A minibinder for an Ignavibacterium C-GCAxxG-C-C family protein

The starting design is a 93-residue minibinder that lays its first helix and fourth strand against a C-GCAxxG-C-C family protein from Ignavibacterium sp. Every structure and outcome here is computed, with no experiment behind it.

Target sequence: MKTISERSLELFKSGYYCSESILIAAAEKLGIESELIPRIASGFGSGIAETNGTCGAVPGAVMAIGLLCGRNHSTENIDVNFQLTKDFVENFKTVFKSTQCTALTKCNLSTIEGKKKFKNYNAICVCNDIVEKSGEILDQIFAEYYAE

Starting binder: MGLSEEEREEKERRDLAEKIRRLVGKILERRDPAYKNAEIEILSIKFDEKLKIYYVELIAETPSGRKRLYKSTHQKRGEKIALQSAEFLKDLN

Folding the sequences together gives this model.
């Protein structure tokens, strides 16, 4: 019986991007199967395709919360989704101080040198911590807002 | 059906109501701590078979006696439900 944290980390270590790993783990927890998962998350990998954008764990978790309580129609209430999304982002920033890939990894992945630095300096350990903690935050959200 | 059919259906309704009260109580308290230990009285539950959504009307009463009418929606996924929305409608006192 795996948590979102454990499953996300397992998937990340197997080669999925952090955005993909988190979305897959959350979908499994919710019993959701879709051919769009994880493909809608792929472009968020490596700080939005190595552009030094937002860390992929953040949009991965945002999409996971969308699976939990998002809406399908523009007339539907969105307050629960926004509250839980804000809770995730605030917790993430409390722990990691930033959502930006470059700030988190200290590597400019848009350059050859940055990618080399990422590989040589074990920056992946930082990404492992980010994936694990992001999953823990989601596990708490799911425990409180998804009832068996 | 045997003697337990009616009892089984009643248990399922009670279990659903408890889940709804818990989920709504959590989000209301998250929004406003005055709702800690609020009593949730479910007025109606309607189920949309196509969308698999429960539509709920309820009254939330804080320990201080403030009563408010809400509607909530909950997505059914197998035997589990997920809170989708909890919308304030009006003050009752």
């Amino acid at each position: 019986m795996k948590t979102i944290s454990e499953r996300s980390l397992e998937l990340f270590k197997s080669g999925y991007y952090c955005s993909e790993s988190i979305l897959i783990a959350a979908a499994e927890k919710l019993g959701i199967e879709s051919e769009l998962i994880p493909r809608i998350a792929s472009g968020f990998g490596s700080g939005i395709a190595e552009t030094n954008g937002t860390c992929g764990a953040v949009p991965g978790a945002v999409m996971a919360i969308g699976l939990l309580c998002g809406r399908n129609h523009s007339t539907e209430n969105i307050d629960v989704n926004f509250q839980l999304t804000k809770d995730f982002v605030e917790n993430f920033k409390t722990v990691f101080k930033s959502t930006q890939c470059t700030a988190l990894t200290k590597c400019n992945l848009s350059t050859i040198e940055g990618k080399k630095k990422f590989k040589n300096y074990n920056a992946i350990c930082v990404c492992n911590d980010i994936v694990e903690k992001s999953g823990e935050i989601l596990d708490q959200i799911f425990a409180e807002y998804y009832a068996e | 059906m045997g003697l337990s059919e009616e009892e089984r259906e009643e248990k399922e309704r009670r279990d659903l109501a408890e889940k709804i009260r818990r989920l709504v109580g959590k989000i209301l308290e998250r929004r406003d701590p005055a709702y800690k230990n609020a009593e949730i009285e479910i007025l109606s539950i309607k189920f949309d078979e196509k969308l698999k959504i429960y539509y709920v009307e309820l009254i939330a009463e804080t320990p201080s006696g403030r009563k408010r009418l809400y509607k909530s929606t909950h997505q059914k996924r197998g035997e589990k439900i997920a809170l989708q929305s909890a919308e304030f409608l009006k003050d009752l006192n």

The binder's helix lines the target's C-terminal end with Lys19, Leu23 and Lys26. Further along, Ile27 meets target Val80, Gln83 and Tyr145, and Arg30 forms a salt bridge with target Asp87. On the fourth strand, Ile81 and Leu83 make backbone hydrogen bonds to target Ala147 and Tyr145, while Arg77, on the third, reaches the backbone of target Leu67. All mutations are in the binder, and each variant is built on and compared with the best design so far, the template.

What happens with aspartate in place of Ile27, leucine in place of Glu79 and histidine in place of Ala86? The modelled interaction gets weaker, with no reliable pose. The latter two positions only graze the target, but Ile27 rests on its Val80 and Tyr145, where a charge probably fits poorly.

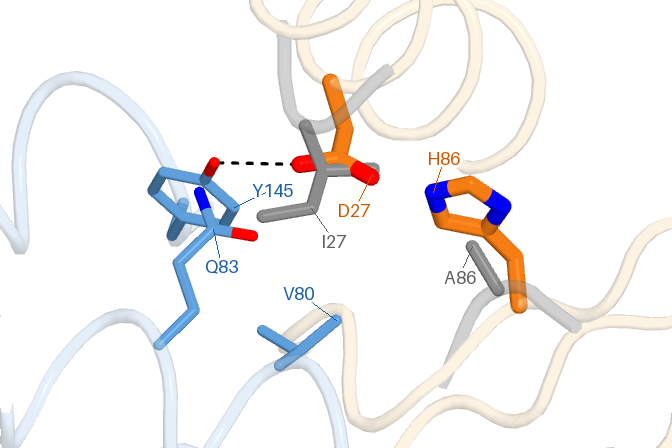
Aspartate for Ile27 and histidine for Ala86 near target Val80, Gln83 and Tyr145, with old side chains gray, new ones orange and target residues blue. Each close-up shows one of several predicted models, with close polar atoms joined by dashes; only those that persist from model to model count as bonds in the text.

How about phenylalanine in place of Ile27 and glutamine in place of Arg31? The modelled interface improves, and this becomes the template. The helix now carries a ring that keeps isoleucine's contacts and adds target Asp79, while Lys26 gains a salt bridge to target Glu144. Position 31 stays peripheral, so fuller packing is a plausible cause, though neither mutation is tested alone.

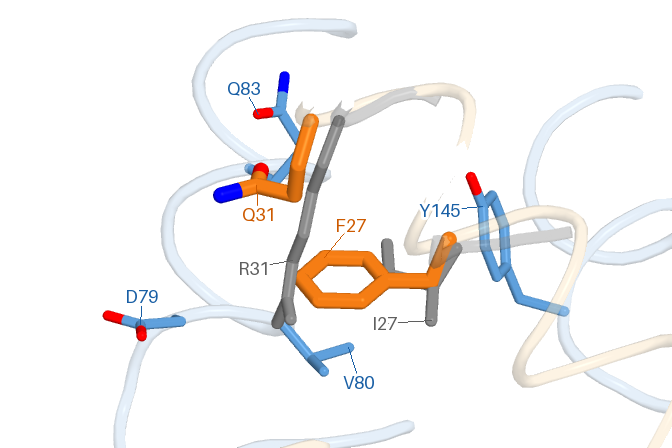
Phenylalanine for Ile27 and glutamine for Arg31, with target Asp79, Val80, Gln83 and Tyr145.

What do isoleucine in place of Lys26, glutamine in place of Arg30 and serine in place of Ala82 do? The variant scores far below the template and has no dependable pose. It gives up the helix's salt bridges to target Glu144 and Asp87 and puts a hydroxyl where Ala82 meets target Leu68 and Tyr146. Any of these could contribute.

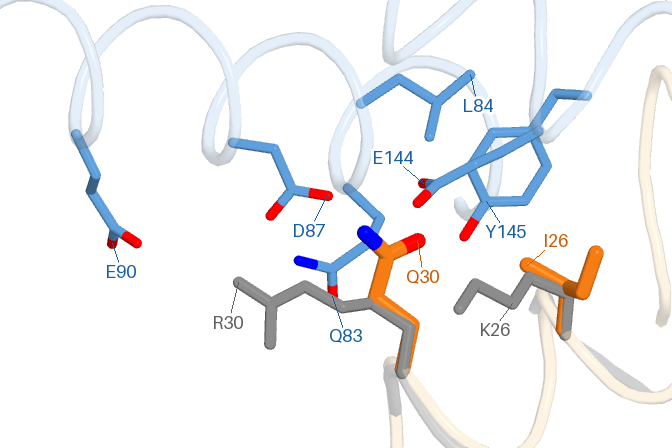
Glutamine for Arg30 and isoleucine for Lys26, overlaid on the template's pose near target Asp87 and Glu144.

What about glutamate in place of Lys19, aspartate in place of Arg22 and arginine in place of Lys26? The modelled interface deteriorates sharply, leaving the placement uncertain. Position 26 stays positive, but the other two turn negative near target Glu144 and Glu148, which suggests repulsion.

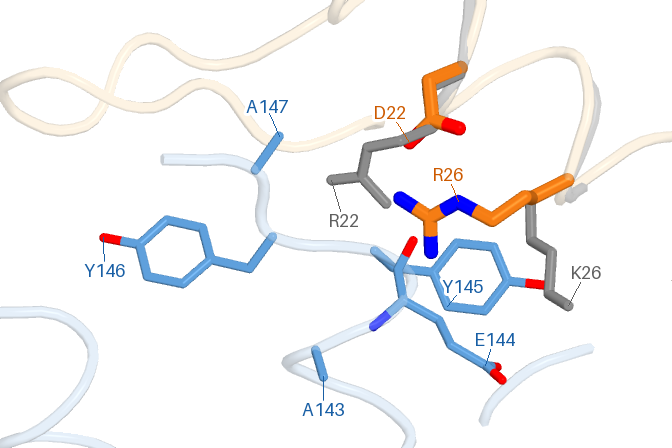
Arginine for Lys26 and aspartate for Arg22, overlaid on the template's pose beside target Ala143 to Ala147.

How does the helix fare with methionine in place of Lys19 and glycine in place of Arg30? The pair is predicted to weaken binding, and no clear pose emerges. Methionine cannot supply lysine's hydrogen bond to the backbone of target Glu148. Glycine removes the salt bridge to target Asp87 and may also loosen the helix.

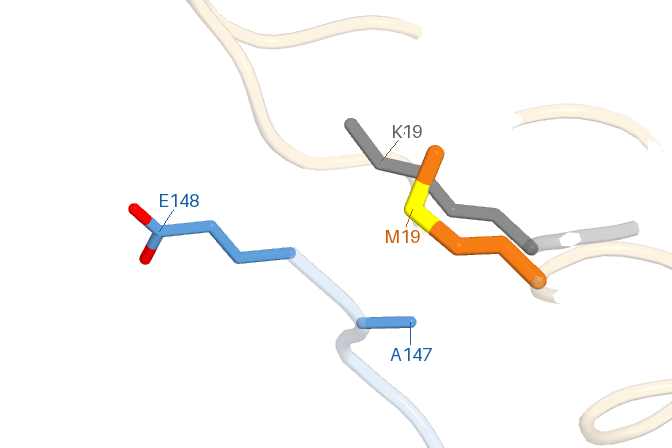
Methionine for Lys19, with target Ala147 and Glu148.

What if the fourth strand takes phenylalanine in place of Ile81, isoleucine in place of Leu83 and threonine in place of Gln84? The variant scores level with the template, which stays. Both backbone bonds to the target survive, Ile83 leans on target Tyr145 instead of Val80, and Thr84 meets target Cys69. Pairing through the main chain probably explains this tolerance.

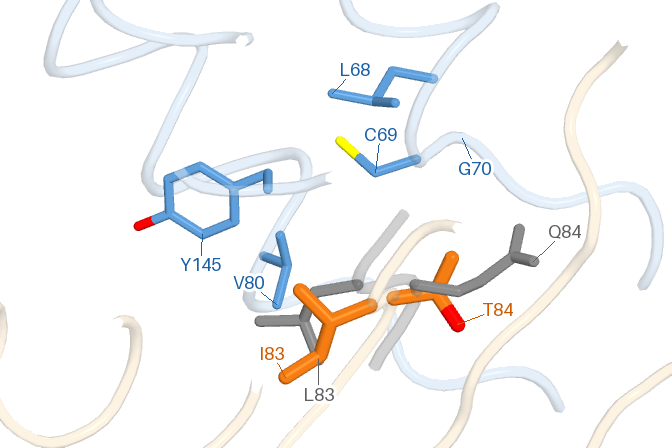
Isoleucine for Leu83 and threonine for Gln84, with target Leu68, Cys69, Val80 and Tyr145.

What comes of asparagine in place of Gln31 and glutamate in place of Lys80? The variant is much less likely to bind, by the model, and finds no settled pose. Gln31 hardly reaches the target, whereas Lys80 lies against its Tyr146, Ala147 and Glu148. An acid beside that acidic end may be repelled.

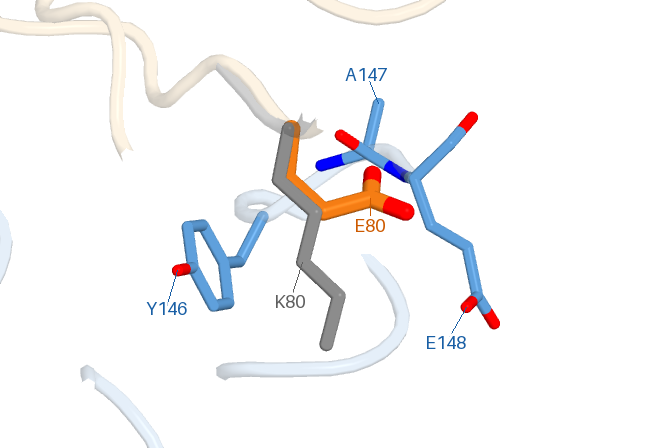
Glutamate for Lys80, overlaid on the template's pose beside target Tyr146, Ala147 and Glu148.

How do leucine in place of Arg77 and asparagine in place of Ala86 compare? The modelled interaction gets weaker, and the pose becomes unreliable. Arg77 touches target Leu30 and hydrogen-bonds to the backbone of target Leu67. Leucine's side chain cannot make that bond, though the mutation at the interface's edge may matter too.

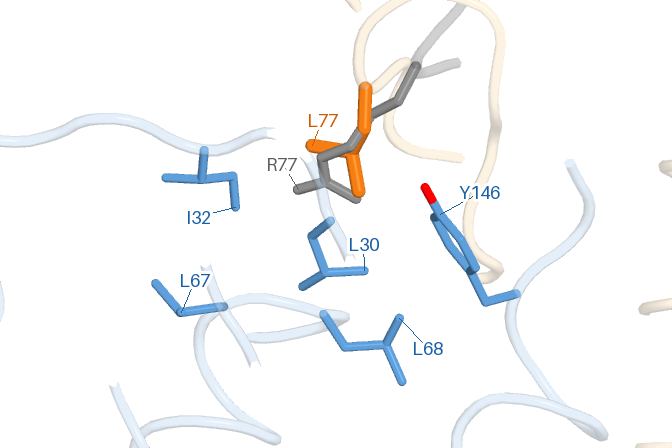
Leucine for Arg77, with target Leu30, Ile32, Leu67, Leu68 and Tyr146.

And lysine in place of Arg77, with glutamine in place of Lys80? This scores far below the template, without a credible pose. Lysine keeps arginine's charge but has less reach toward target Leu67, and glutamine removes a positive charge near target Glu148. The two effects cannot be separated.

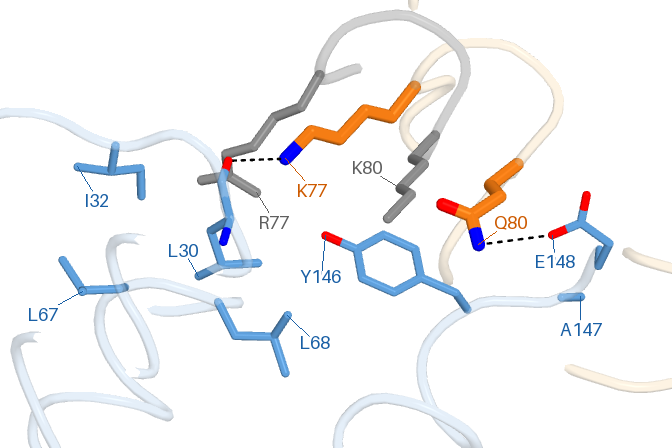
Glutamine for Lys80 and lysine for Arg77, with target Leu30, Leu67 and Tyr146 to Glu148.

What follows from alanine in place of Phe27, glycine in place of Lys80 and arginine in place of Ala82? The modelled interface deteriorates and cannot be placed with confidence. The ring on target Val80 and Tyr145 goes, as does the lysine along the target's tail, and a long, charged side chain may crowd target Leu68 and Tyr146. No single mutation can be blamed.

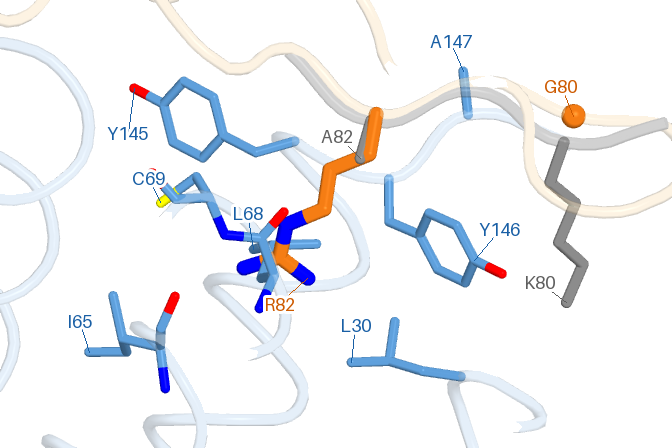
Arginine for Ala82 and glycine for Lys80, overlaid on the template's pose near target Leu68, Tyr145 and Tyr146.

What is the effect of lysine in place of Glu39 and isoleucine in place of Arg77? Predicted binding weakens, with no firm pose. Glu39, on the first strand, has no lasting contact with the target, so suspicion falls on losing arginine's bond to target Leu67.

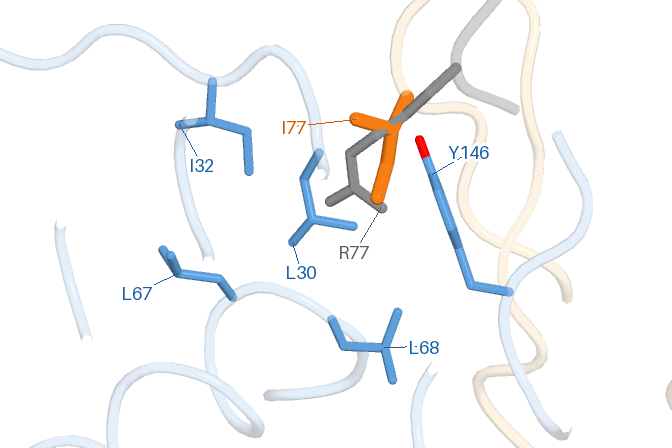
Isoleucine for Arg77, with target Leu30, Ile32, Leu67, Leu68 and Tyr146.

What does isoleucine in place of Arg77 do alone? The modelled interaction gets much weaker, and the pose is again uncertain. This isolates the mutation: in this template, a short hydrophobic side chain is a poor substitute for one that both touches target Leu30 and bonds to target Leu67.

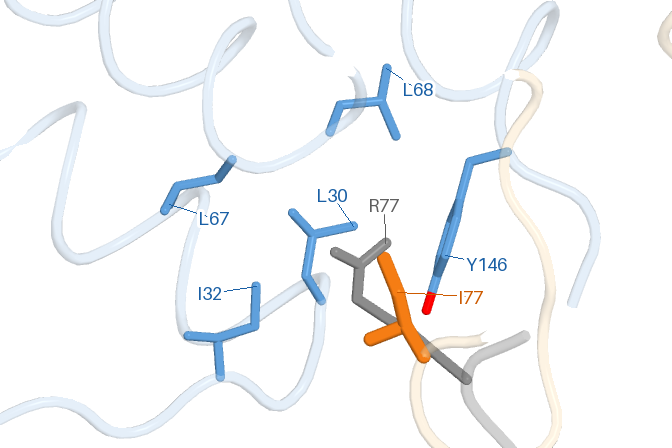
Isoleucine for Arg77 among target Leu30, Ile32, Leu67, Leu68 and Tyr146.

How about leucine in place of Phe27, phenylalanine in place of Glu79 and lysine in place of Ala82? The variant is far less likely to bind, by the model, and yields no trustworthy pose. Leucine offers target Val80 and Tyr145 less surface, and the loop at position 79 gains a ring. Lysine may be too large and polar for alanine's spot against target Leu68.

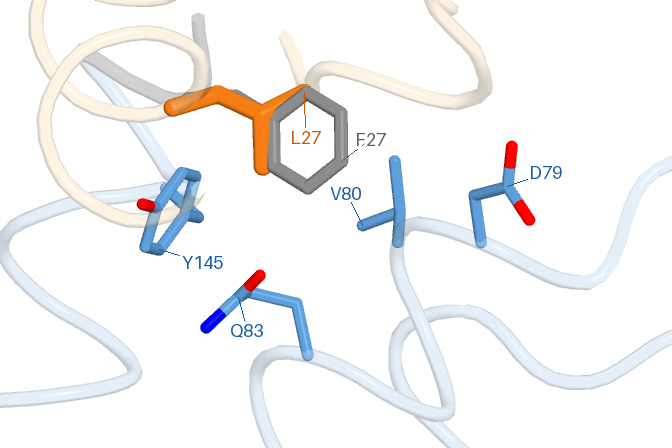
Leucine for Phe27, with target Asp79, Val80, Gln83 and Tyr145.

What does glycine in place of Lys80 do by itself? It is predicted to strengthen binding and enters the template. Lysine's packing along the target's tail gives way to a backbone hydrogen bond with target Tyr146. Binder Leu23 now reaches that tyrosine, Gln75 meets target Cys69, and Arg30 takes over the salt bridge to target Glu144 from Lys26. Having no side chain may let the strand settle closer, which glutamate and glutamine would not offer. The earlier glycine variant presumably suffered from its other mutations.

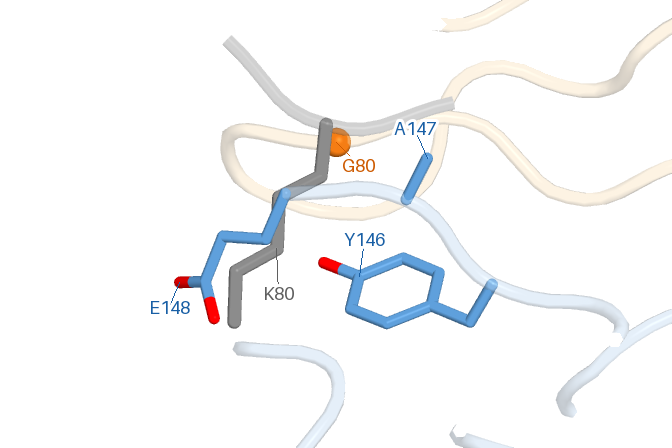
Glycine for Lys80, with target Tyr146, Ala147 and Glu148.

What happens with aspartate in place of Leu23 and tyrosine in place of Gln75? The modelled interface deteriorates greatly, with no convincing pose. Leu23 nestles against target Tyr145, Tyr146 and Ala147, where burying a charge is probably costly. Tyrosine also replaces the third-strand glutamine that bonds to the backbone of target Gly70.

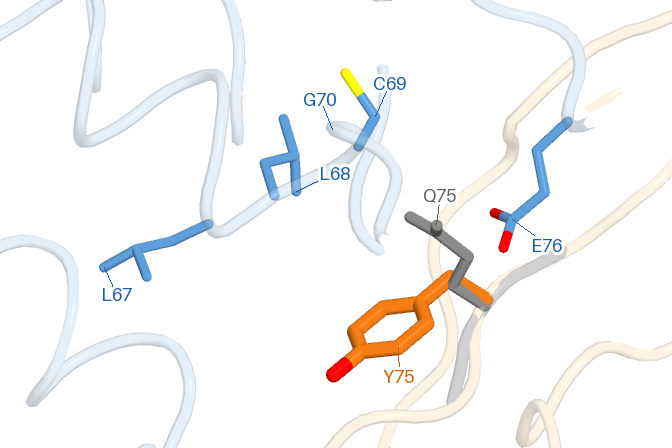
Tyrosine for Gln75, overlaid on the template's pose near target Leu67 to Gly70 and Glu76.

What about tyrosine in place of both Arg30 and Arg77? Predicted binding is about unchanged, and the template stays. Tyr30 trades the salt bridge with target Glu144 for a hydrogen bond to target Asp87. Tyr77 keeps the bonds to target Leu67 and Tyr146 and adds packing against target Leu30 and Ile32, although Gln75 loses its contacts. A long side chain with a hydrogen-bonding tip seems able to cover much of arginine's role.

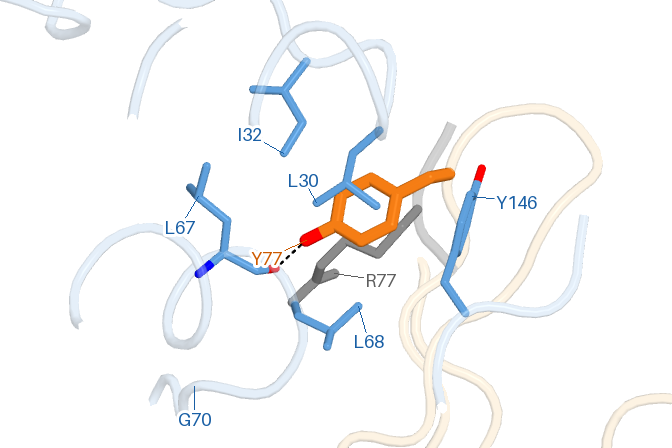
Tyrosine for Arg77, with target Leu30, Ile32, Leu67, Leu68 and Tyr146.

How do threonine in place of Ile45, lysine in place of Gln75 and isoleucine in place of Arg77 fare together? The variant scores above the template and replaces it. Thr45 makes no steady contact, and Lys75 hydrogen-bonds to target Asn72 instead of Gly70. Ile77 loses the bond to target Leu67 but lies against target Leu30, Ile32 and Leu68. Isoleucine's cost evidently depends on context, perhaps Gly80 or Lys75; the contacts do not settle why.

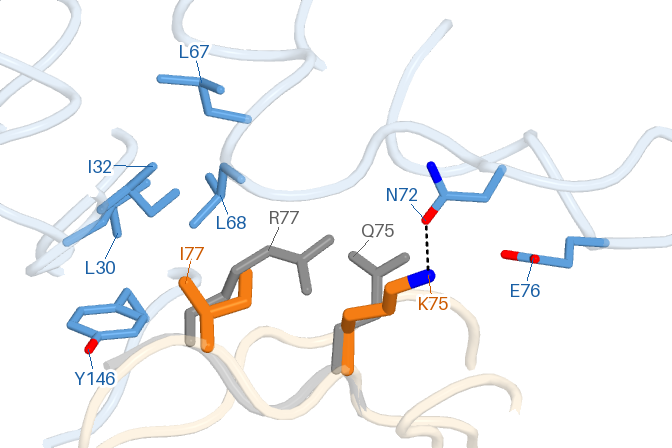
Isoleucine for Arg77 and lysine for Gln75, with target Leu30, Ile32, Leu68, Asn72 and Glu76.

What comes of threonine in place of Ile53 and arginine in place of Ile77? The modelled interaction gets stronger, and both are kept. Position 53, on the second strand, still only brushes target Glu76. Arg77 bonds to the backbones of target Leu67 and Leu68, and binder Gly78 regains a backbone bond with target Leu30, while Lys75 lets go of target Asn72. Arginine is the likelier contributor, though it is not isolated here.

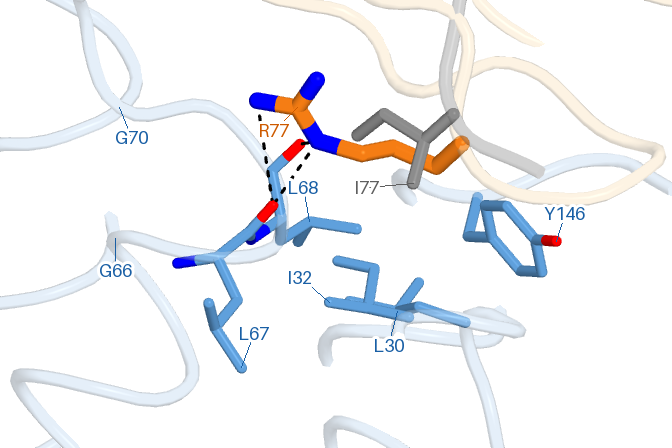
Arginine for Ile77, with target Leu30, Gly66, Leu67, Leu68 and Tyr146.

This variant is the best overall, scoring far above the start with a confidently predicted interface. It differs by Phe27, Gln31, Thr45, Thr53, Lys75 and Gly80.

Final binder: MGLSEEEREEKERRDLAEKIRRLVGKFLERQDPAYKNAEIEILSTKFDEKLKTYYVELIAETPSGRKRLYKSTHKKRGEGIALQSAEFLKDLN

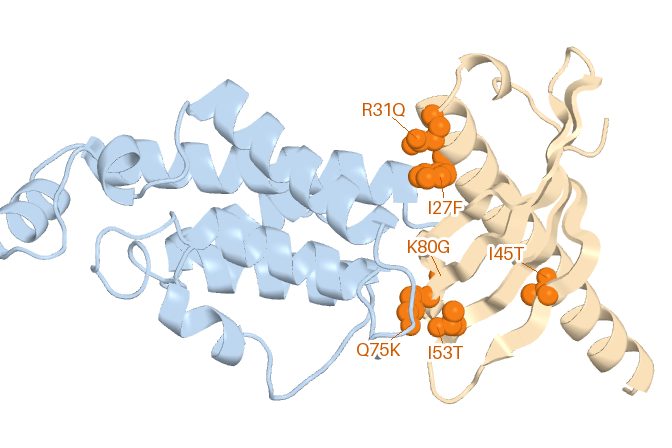
The final complex, with the target pale blue, the binder pale orange and side chains that differ from the start as orange spheres.

The predictions favor a binder that holds the target's C-terminal end between a helix and a strand. The helix does best with hydrophobic Leu23 and aromatic Phe27 around target Tyr145, and with a long hydrogen-bonding side chain at 30, arginine or tyrosine. Positive residues at 19 and 22 suit the acidic tail. On the strand, positions 81 and 83 pair through their backbones and tolerate the hydrophobic swaps tried, while glycine is preferred at 80 and small alanine at 82. Position 77 favors arginine, reaching the backbones of target Leu67 and Leu68; tyrosine can stand in, and isoleucine only in some contexts.

The predictions disfavor acids at binder positions 19, 22, 23, 27 and 80, long charged side chains at 82, and glycine or glutamine at 30. These warnings come from combined mutations, so each is an inference.